# Antibody recognition of a DUF4926 domain-containing protein

The target was a DUF4926 domain-containing protein from Caulobacteraceae.

Target sequence: MLPPAELDGVTLLVDVPAAGLRAGDVGVIVAITRADNGRLRYTIEIDRPDEPGATADGQLIDLDAAEFGLD

Starting antibody Fv, numbered sequentially along each chain: VH: QVQLKQSGPGLVAPSQSLSITCTVSGFSHTFYAVSWVRQPPGKGLEWLGVIVGKIYKNYNSALKSRLTISKDNSKSQVFLKMNSLQSEDTARYYCASSKSGRHKLFYWGQGTSVTVSA VL: DVLMTQSPLSLPVSLGDQASISCRSSQSLVYDPGYTLLEWYLQKPGQSPKLLIYKLSNRASGVPNRFSGSGSGTDFTLKISRVEAEDLGVYYCFQAFELPRTFGGGTKLEIK

Predicted structure:
């Protein structure tokens, strides 16, 4: 399994209810940072489809590698 | 399939701004990253920047103070704006995008030729 | 930023010859073993650039097997085993290792 890198496409493997995200949602890695515990944190811009009558923005969320799969 | 069509002015006065539109079709969804690349006459390719969804943007370090990339998903359009143009900014400007997976410059627009002169 | 340097600037060849184009990066592009983030693009006269090779050695869809990429962490080579007339143009290496992305200066392949 290749390690995740910037601009890799991803699919969530977990729900993130506080953010309104579900397993199967897709996104792109936009940043990788090392947390204090030495683990890598991945900032992902999540695909948020536009809603009728409103401009939907993308969403940024931080995940661990175990919480997504590479596309 | 996927097509990137570019529009924008061909001639720009010095110190003015450039705006180019890249209209994207053929993706089954609105989430696609678009990169901009330019090429001065007789010279090589220069990467300018990328917009991923509607939030994340990254720009060429030397040009970042003059560049803005933005996106309007309702019209499937991505915009490149560059301020304070000089003759050195004369170039052909391309937009490019990729399928899912690692972003590669797979689909290319035909380019927009921009001449900066009085 | 990663500096990408190509040589030669111009490469005249005869049809059927092997051609080799070199690219060097100012830092390693090895993201992980087997995962080197270097790409090659061809721009034919009057056309937009076209992706040839990604991840060092993987040919993009529709690219003939006479094109091959190889290299180390900082030294890369694109080879064309038997040059055809349709191969004319300018070849660019491109690092996909970090943002901002950067191109090499280009190598013009010309028929003698």
């Amino acid at each position: 399994m290749l390690p995740p890198a910037e601009l890799d496409g991803v699919t969530l493997l977990v729900d993130v209810p506080a953010a309104g995200l579900r397993a199967g949602d897709v996104g792109v890695i936009v940043a990788i940072t090392r947390a204090d515990n030495g683990r890598l944190r991945y900032t992902i811009e999540i695909d948020r489809p536009d809603e009728p009558g409103a401009t939907a923005d993308g969403q940024l969320i931080d995940l661990d590698a175990a919480e997504f799969g590479l596309d | 399939q996927v097509q990137l069509k570019q529009s924008g002015p061909g001639l720009v006065a010095p110190s003015q701004s450039l705006s180019i539109t890249c209209t994207v079709s053929g993706f089954s969804h609105t989430f696609y990253a678009v990169s901009w690349v330019r090429q001065p006459p007789g010279k090589g390719l220069e990467w300018l920047g990328v917009i991923v969804g509607k939030i994340y943007k990254n720009y060429n370090s030397a040009l970042k103070s003059r560049l803005t990339i933005s996106k309007d998903n309702s019209k499937s359009q991505v915009f490149l704006k560059m301020n304070s143009l000089q003759s050195e900014d004369t170039a052909r400007y391309y937009c490019a995008s990729s399928k899912s997976g690692r972003h590669k410059l797979f689909y290319w627009g035909q380019g927009t030729s921009v001449t900066v002169s009085a | 930023d990663v500096l990408m340097t190509q040589s030669p600037l111009s490469l005249p060849v005869s049809l059927g010859d092997q051609a080799s184009i070199s690219c060097r990066s100012s830092q390693s592009l090895v993201y992980d073993p087997g995962y080197t983030l270097l790409e090659w693009y061809l721009q034919k006269p009057g056309q937009s650039p076209k992706l040839l090779i990604y991840k060092l050695s993987n040919r993009a869809s529709g690219v003939p097997n006479r094109f091959s990429g190889s290299g180390s962490g900082t030294d890369f080579t694109l080879k064309i085993s038997r040059v055809e007339a349709e191969d004319l143009g300018v070849y660019y290496c491109f690092q996909a290792f970090e943002l901002p992305r950067t191109f090499g200066g280009g190598t013009k392949l010309e028929i003698k």

All structures and outcomes were computed, not measured by experiment.

## 1. Light-chain A96Y

Light-chain Ala96, in CDR-L3, had no steady contact with the target. Taken alone, A96Y was predicted to bind far less tightly than the starting design, which remained the running best. The mutant could not be placed reliably on the target, so contacts did not explain the loss.

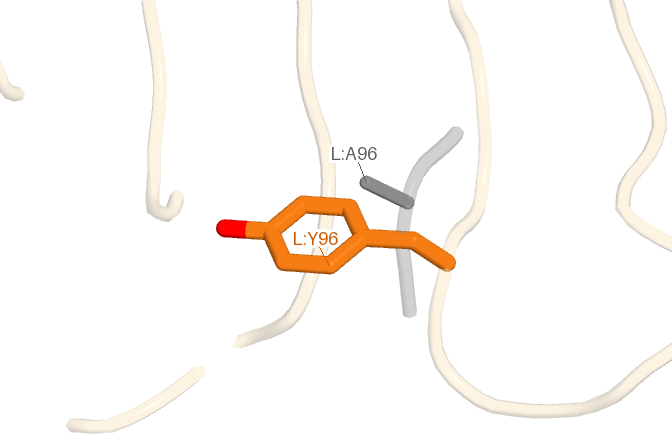
Light-chain A96Y, with the old side chain gray and the new one orange; target residues, blue elsewhere, were too distant to draw. Dashes in these pictures mark polar contacts in a single prediction; the text follows the consensus of the predictions, so the two can differ.

## 2. Heavy-chain K54L

Heavy-chain Lys54, in CDR-H2, formed a salt bridge with target Asp57 and a backbone hydrogen bond to Glu45. With K54L, predicted binding weakened greatly relative to the running best. No dependable complex emerged. Leucine, lacking any polar group, probably suited this acidic neighborhood poorly.

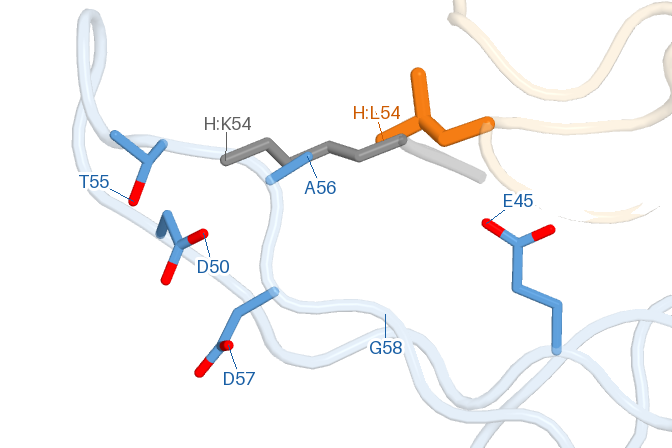
Heavy-chain K54L with target Glu45, Ala56 and Asp57.

## 3. Heavy-chain F31L

Heavy-chain Phe31, in CDR-H1, lay against target Gly27, Val28, Glu45, Ile46 and Asp47. F31L was evaluated for binding, and the prediction was unfavorable. Leucine reached target Val26 but left Val28 and Ile46. Heavy-chain Thr30 gained hydrogen bonding to target Asp47, while heavy-chain Gly53 lost its hydrogen bond and Lys54 its salt bridge. The broader ring may have seated CDR-H2 better.

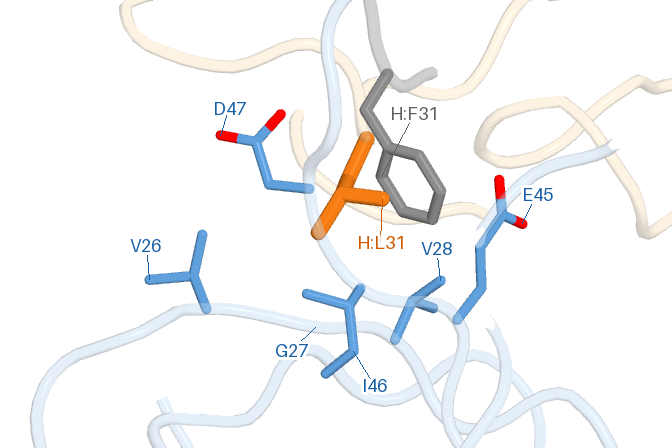
Heavy-chain F31L with target Val26 to Val28 and Glu45 to Asp47.

## 4. Heavy-chain H103F

Heavy-chain His103, in CDR-H3, touched target Leu7, and their backbones shared a hydrogen bond. On its own, H103F was expected to bind less tightly than the running best. Its placement was uncertain, though the smaller, polar imidazole may have supported the loop better than a phenyl ring.

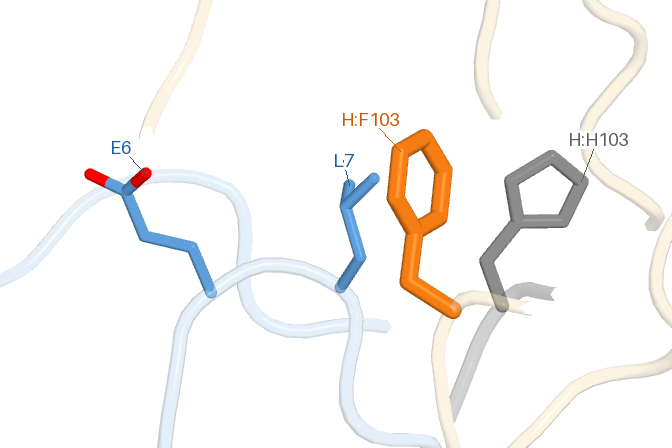
Heavy-chain H103F laid onto the earlier pose, with target Glu6 and Leu7.

## 5. Heavy-chain G53R

Heavy-chain Gly53, in CDR-H2, hydrogen-bonded through its backbone to target Glu45. For G53R, the computed result was weaker binding than the running best, with no well-defined complex. Despite the nearby acids, arginine may have crowded a turn that relied on glycine's small size and flexibility.

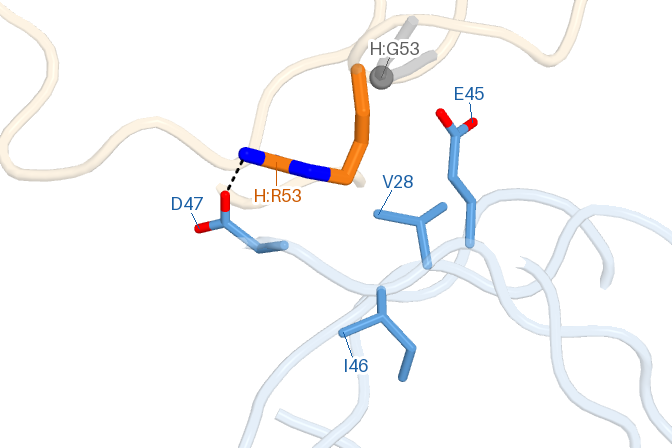
Heavy-chain G53R with target Val28, Glu45, Ile46 and Asp47.

## 6. Light-chain Y31D

Light-chain Tyr31, in CDR-L1, covered target Pro3, Pro4 and Ala5 and hydrogen-bonded to the Pro4 backbone. When Y31D was evaluated, its predicted effect on binding was unfavorable. New contacts could not be assigned. Aromatic rings stack well on proline, and a short, charged aspartate was probably a poor substitute.

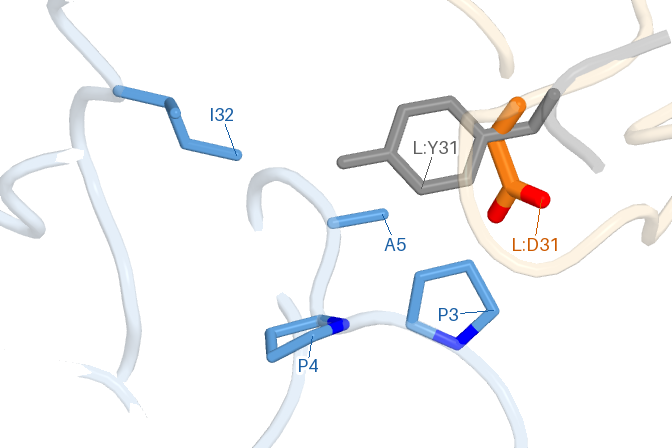
Light-chain Y31D laid onto the earlier pose, with target Pro3, Pro4, Ala5 and Ile32.

## 7. Light-chain D32N

Light-chain Asp32, in CDR-L1, rested against target Pro3. By itself, D32N was predicted to bind much less tightly than the running best. No trustworthy arrangement was found, and the proline contact did not explain why removing a charge at nearly constant size cost so much.

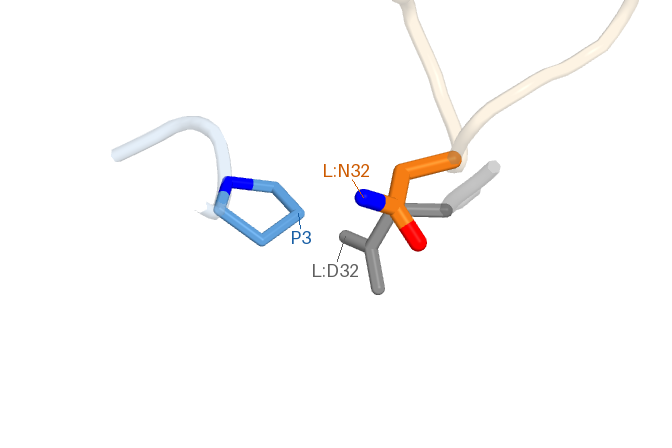
Light-chain D32N with target Pro3.

## 8. Heavy-chain S100R

Heavy-chain Ser100, in CDR-H3, made no lasting target contact. With S100R, predicted binding improved, and the mutant became the running best. Arginine hydrogen-bonded to target Thr11, lay against Val26 and formed a salt bridge with Asp71. Its reach and charge apparently outweighed the loss of the salt bridge between heavy-chain Lys54 and target Asp57.

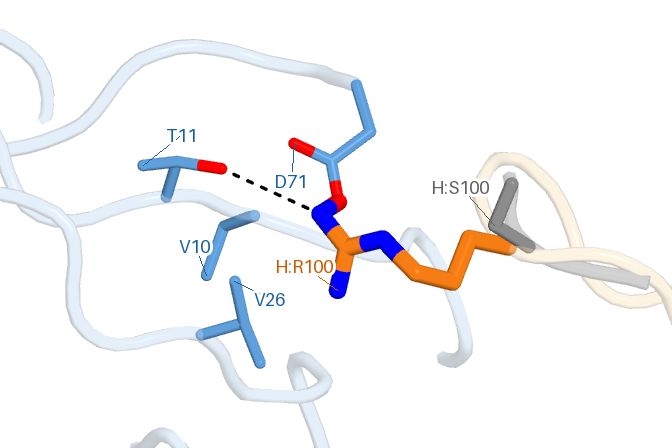
Heavy-chain S100R with target Val10, Thr11, Val26 and Asp71.

## 9. Heavy-chain R102Y

Heavy-chain Arg102, in CDR-H3, formed a salt bridge with target Asp8. R102Y was assessed against the running best, and the prediction was strongly unfavorable. The mutant had no reliable position on the target. Tyrosine could not replace the charge pairing, which likely accounted for the loss.

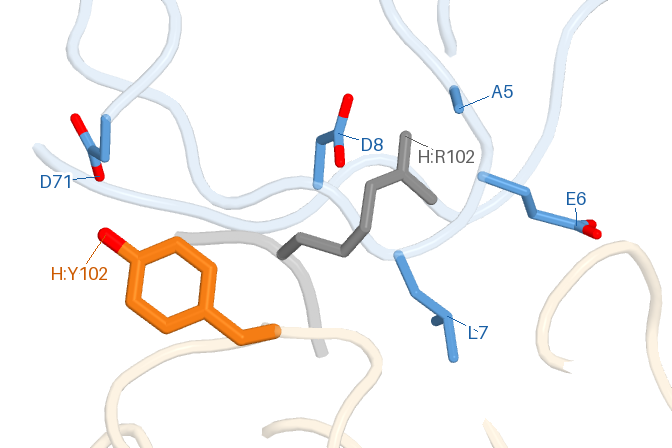
Heavy-chain R102Y with target Ala5 to Asp8 and Asp71.

## 10. Heavy-chain Y56F

Heavy-chain Tyr56, in CDR-H2, leaned on target Val30 and made a backbone hydrogen bond to Glu45. The Y56F mutant was predicted to bind more tightly than the running best, and the mutation was carried forward with S100R. Both interactions persisted, while heavy-chain Ile55 lost contact with target Gly58. Contacts did not explain the gain; perhaps the hydroxyl had been costly to bury.

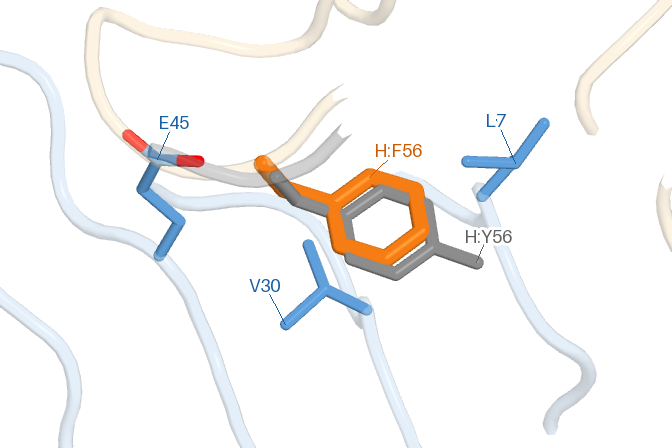
Heavy-chain Y56F with target Leu7, Val30 and Glu45.

## 11. Heavy-chain Y32P

Heavy-chain Tyr32, in CDR-H1, did not consistently touch the target. Under Y32P, modelled binding weakened relative to the running best. Proline made no steady contact either, and heavy-chain Lys54 lost a hydrogen bond it had acquired to the target Ala56 backbone. The effect was probably indirect, through altered loop shape.

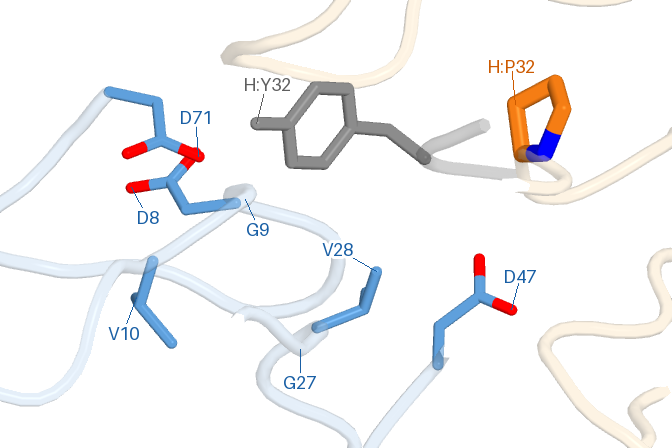
Heavy-chain Y32P with target Asp8 to Val10, Gly27 and Val28.

## 12. Heavy-chain V50R

In the running best, heavy-chain Val50 of CDR-H2 touched target Leu7. Evaluation of V50R gave a highly unfavorable binding prediction. Arginine formed a salt bridge with target Glu6 and hydrogen-bonded to the Val30 backbone, but the antibody shifted. Heavy-chain Val52 left target Val28 and Glu45, and heavy-chain Gly53 lost its bond to that glutamate. The new interactions apparently could not compensate for displacing the loop.

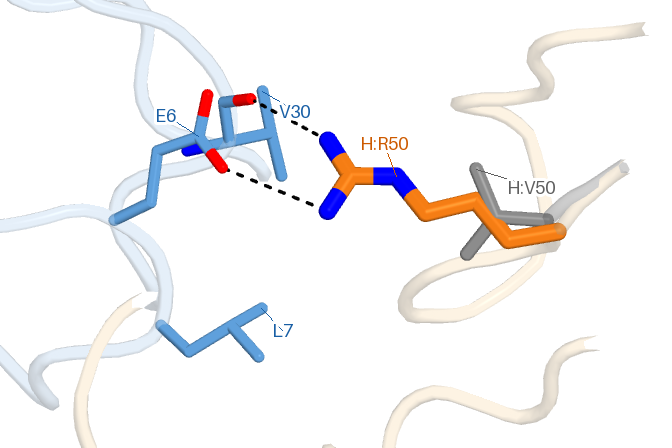
Heavy-chain V50R, with the old binder laid onto the new pose, and target Glu6, Leu7 and Val30.

## 13. Light-chain L99S

Light-chain Leu99, in CDR-L3, only grazed target Glu6 and Leu7. Taken alone, L99S was expected to bind far less tightly than the running best. Serine had no steady target contact, and heavy-chain Lys54 left target Asp57, although light-chain Tyr31 and Tyr35 gained contacts. These changes hardly explained so large a loss; leucine may have braced neighboring loops.

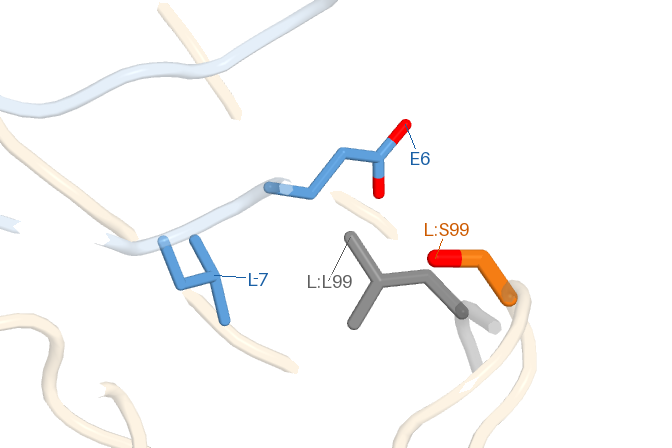
Light-chain L99S with target Glu6 and Leu7.

## 14. Heavy-chain K54Y

Heavy-chain Lys54 by then touched target Asp57 and hydrogen-bonded to Glu45 and the Ala56 backbone. For K54Y, computed binding was weaker than in the running best. Tyrosine kept the backbone bond to target Glu45 and lay against Ala56 and Asp57, but the Ala56 hydrogen bond disappeared, as did the heavy-chain Arg100 salt bridge. Together with K54L, this suggested a preference for a flexible, positive side chain.

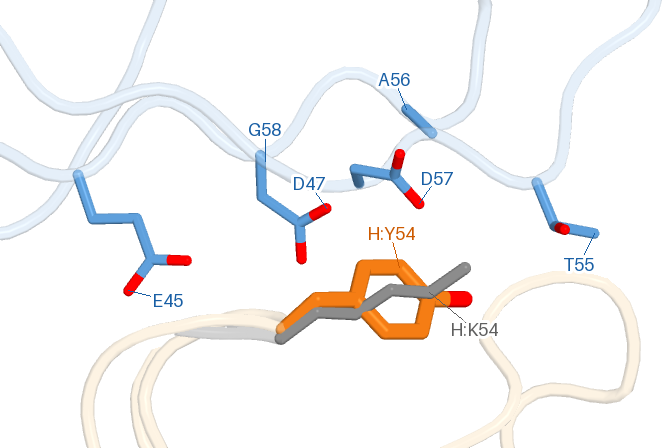
Heavy-chain K54Y with target Glu45, Asp47 and Thr55 to Gly58.

## 15. Heavy-chain V50F

Heavy-chain Val50 still sat against target Leu7. V50F was evaluated for binding, and the prediction was markedly unfavorable. No credible complex was obtained. Since arginine and phenylalanine both fared badly despite their different chemistry, limited space was the likely cause.

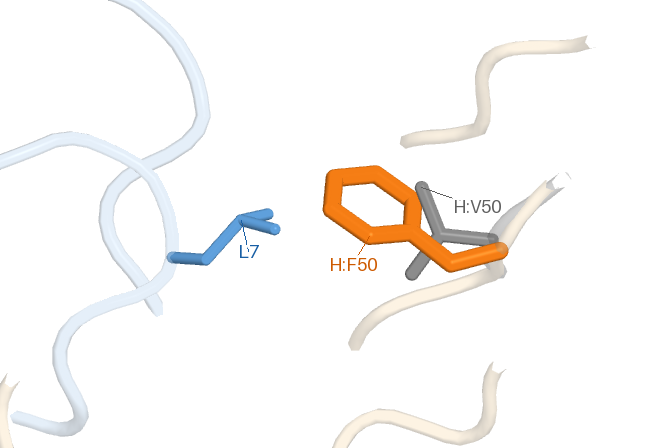
Heavy-chain V50F laid onto the earlier pose, with target Leu7.

## 16. Heavy-chain F56I

Heavy-chain Phe56 contacted target Val30 and bonded through its backbone to Glu45. As a single change, F56I was predicted to bind much less tightly than the running best. Its orientation remained unresolved. Hydrophobicity alone seemed insufficient: a flat ring probably fitted where branched isoleucine did not.

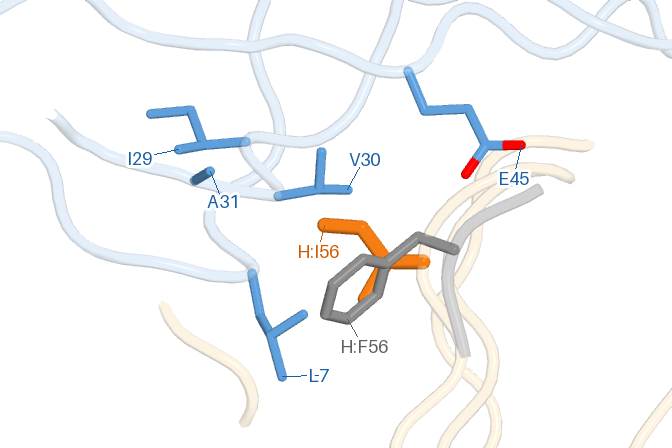
Heavy-chain F56I laid onto the earlier pose, with target Leu7, Val30 and Glu45.

## 17. Heavy-chain I55N

Heavy-chain Ile55, in CDR-H2, nestled against target Glu45, Gln59 and Leu60, with a backbone hydrogen bond to Glu45. With I55N, predicted binding fell far below that of the running best. The mutant could not be positioned with confidence. Polar asparagine presumably gave up the nonpolar fit against target Leu60.

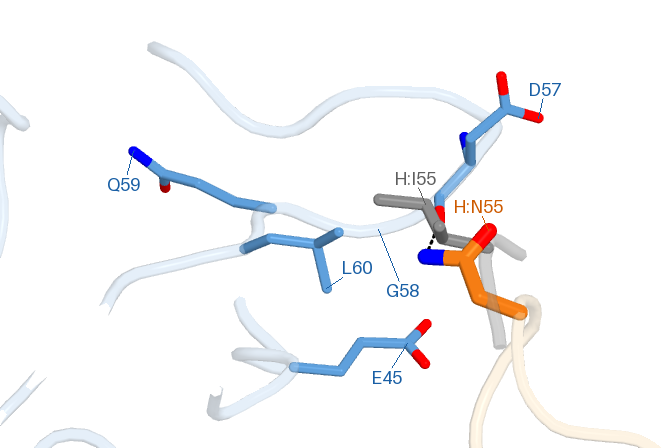
Heavy-chain I55N with target Glu45 and Asp57 to Leu60.

## The final design and the target's preferences

The overall best was heavy-chain S100R+Y56F. It was predicted to bind far better than the starting design, with moderate confidence in the modelled interface.

Final sequence: VH: QVQLKQSGPGLVAPSQSLSITCTVSGFSHTFYAVSWVRQPPGKGLEWLGVIVGKIFKNYNSALKSRLTISKDNSKSQVFLKMNSLQSEDTARYYCASSKRGRHKLFYWGQGTSVTVSA VL: DVLMTQSPLSLPVSLGDQASISCRSSQSLVYDPGYTLLEWYLQKPGQSPKLLIYKLSNRASGVPNRFSGSGSGTDFTLKISRVEAEDLGVYYCFQAFELPRTFGGGTKLEIK

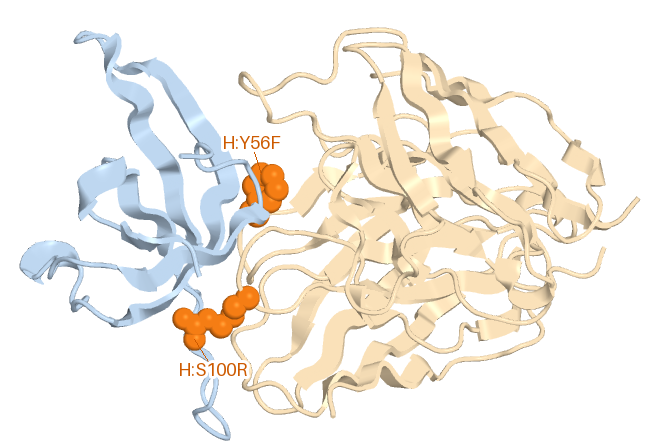
The final complex, with the target pale blue, the antibody pale orange and the heavy-chain S100R+Y56F side chains as orange spheres.

The predictions favored a CDR-H2 whose backbone, from heavy-chain Gly53 to Phe56, hydrogen-bonded to target Glu45. Among the residues tried, this loop did best with compact Val50, unhindered Gly53, positive Lys54, nonpolar Ile55 and aromatic Phe56. In CDR-H3, they favored heavy-chain Arg100 and Arg102 opposite target Asp71 and Asp8, and heavy-chain His103 beside target Leu7.

Aromatic rings were also preferred at heavy-chain Phe31 and at light-chain Tyr31, which covered the target's N-terminal prolines. Light-chain Asp32, Ala96 and Leu99 and heavy-chain Tyr32 were best retained despite little or no direct contact. The predictions argued against adding bulk at heavy-chain positions 50 and 53, removing interface charges, and trading rings or nonpolar side chains for smaller or more polar ones.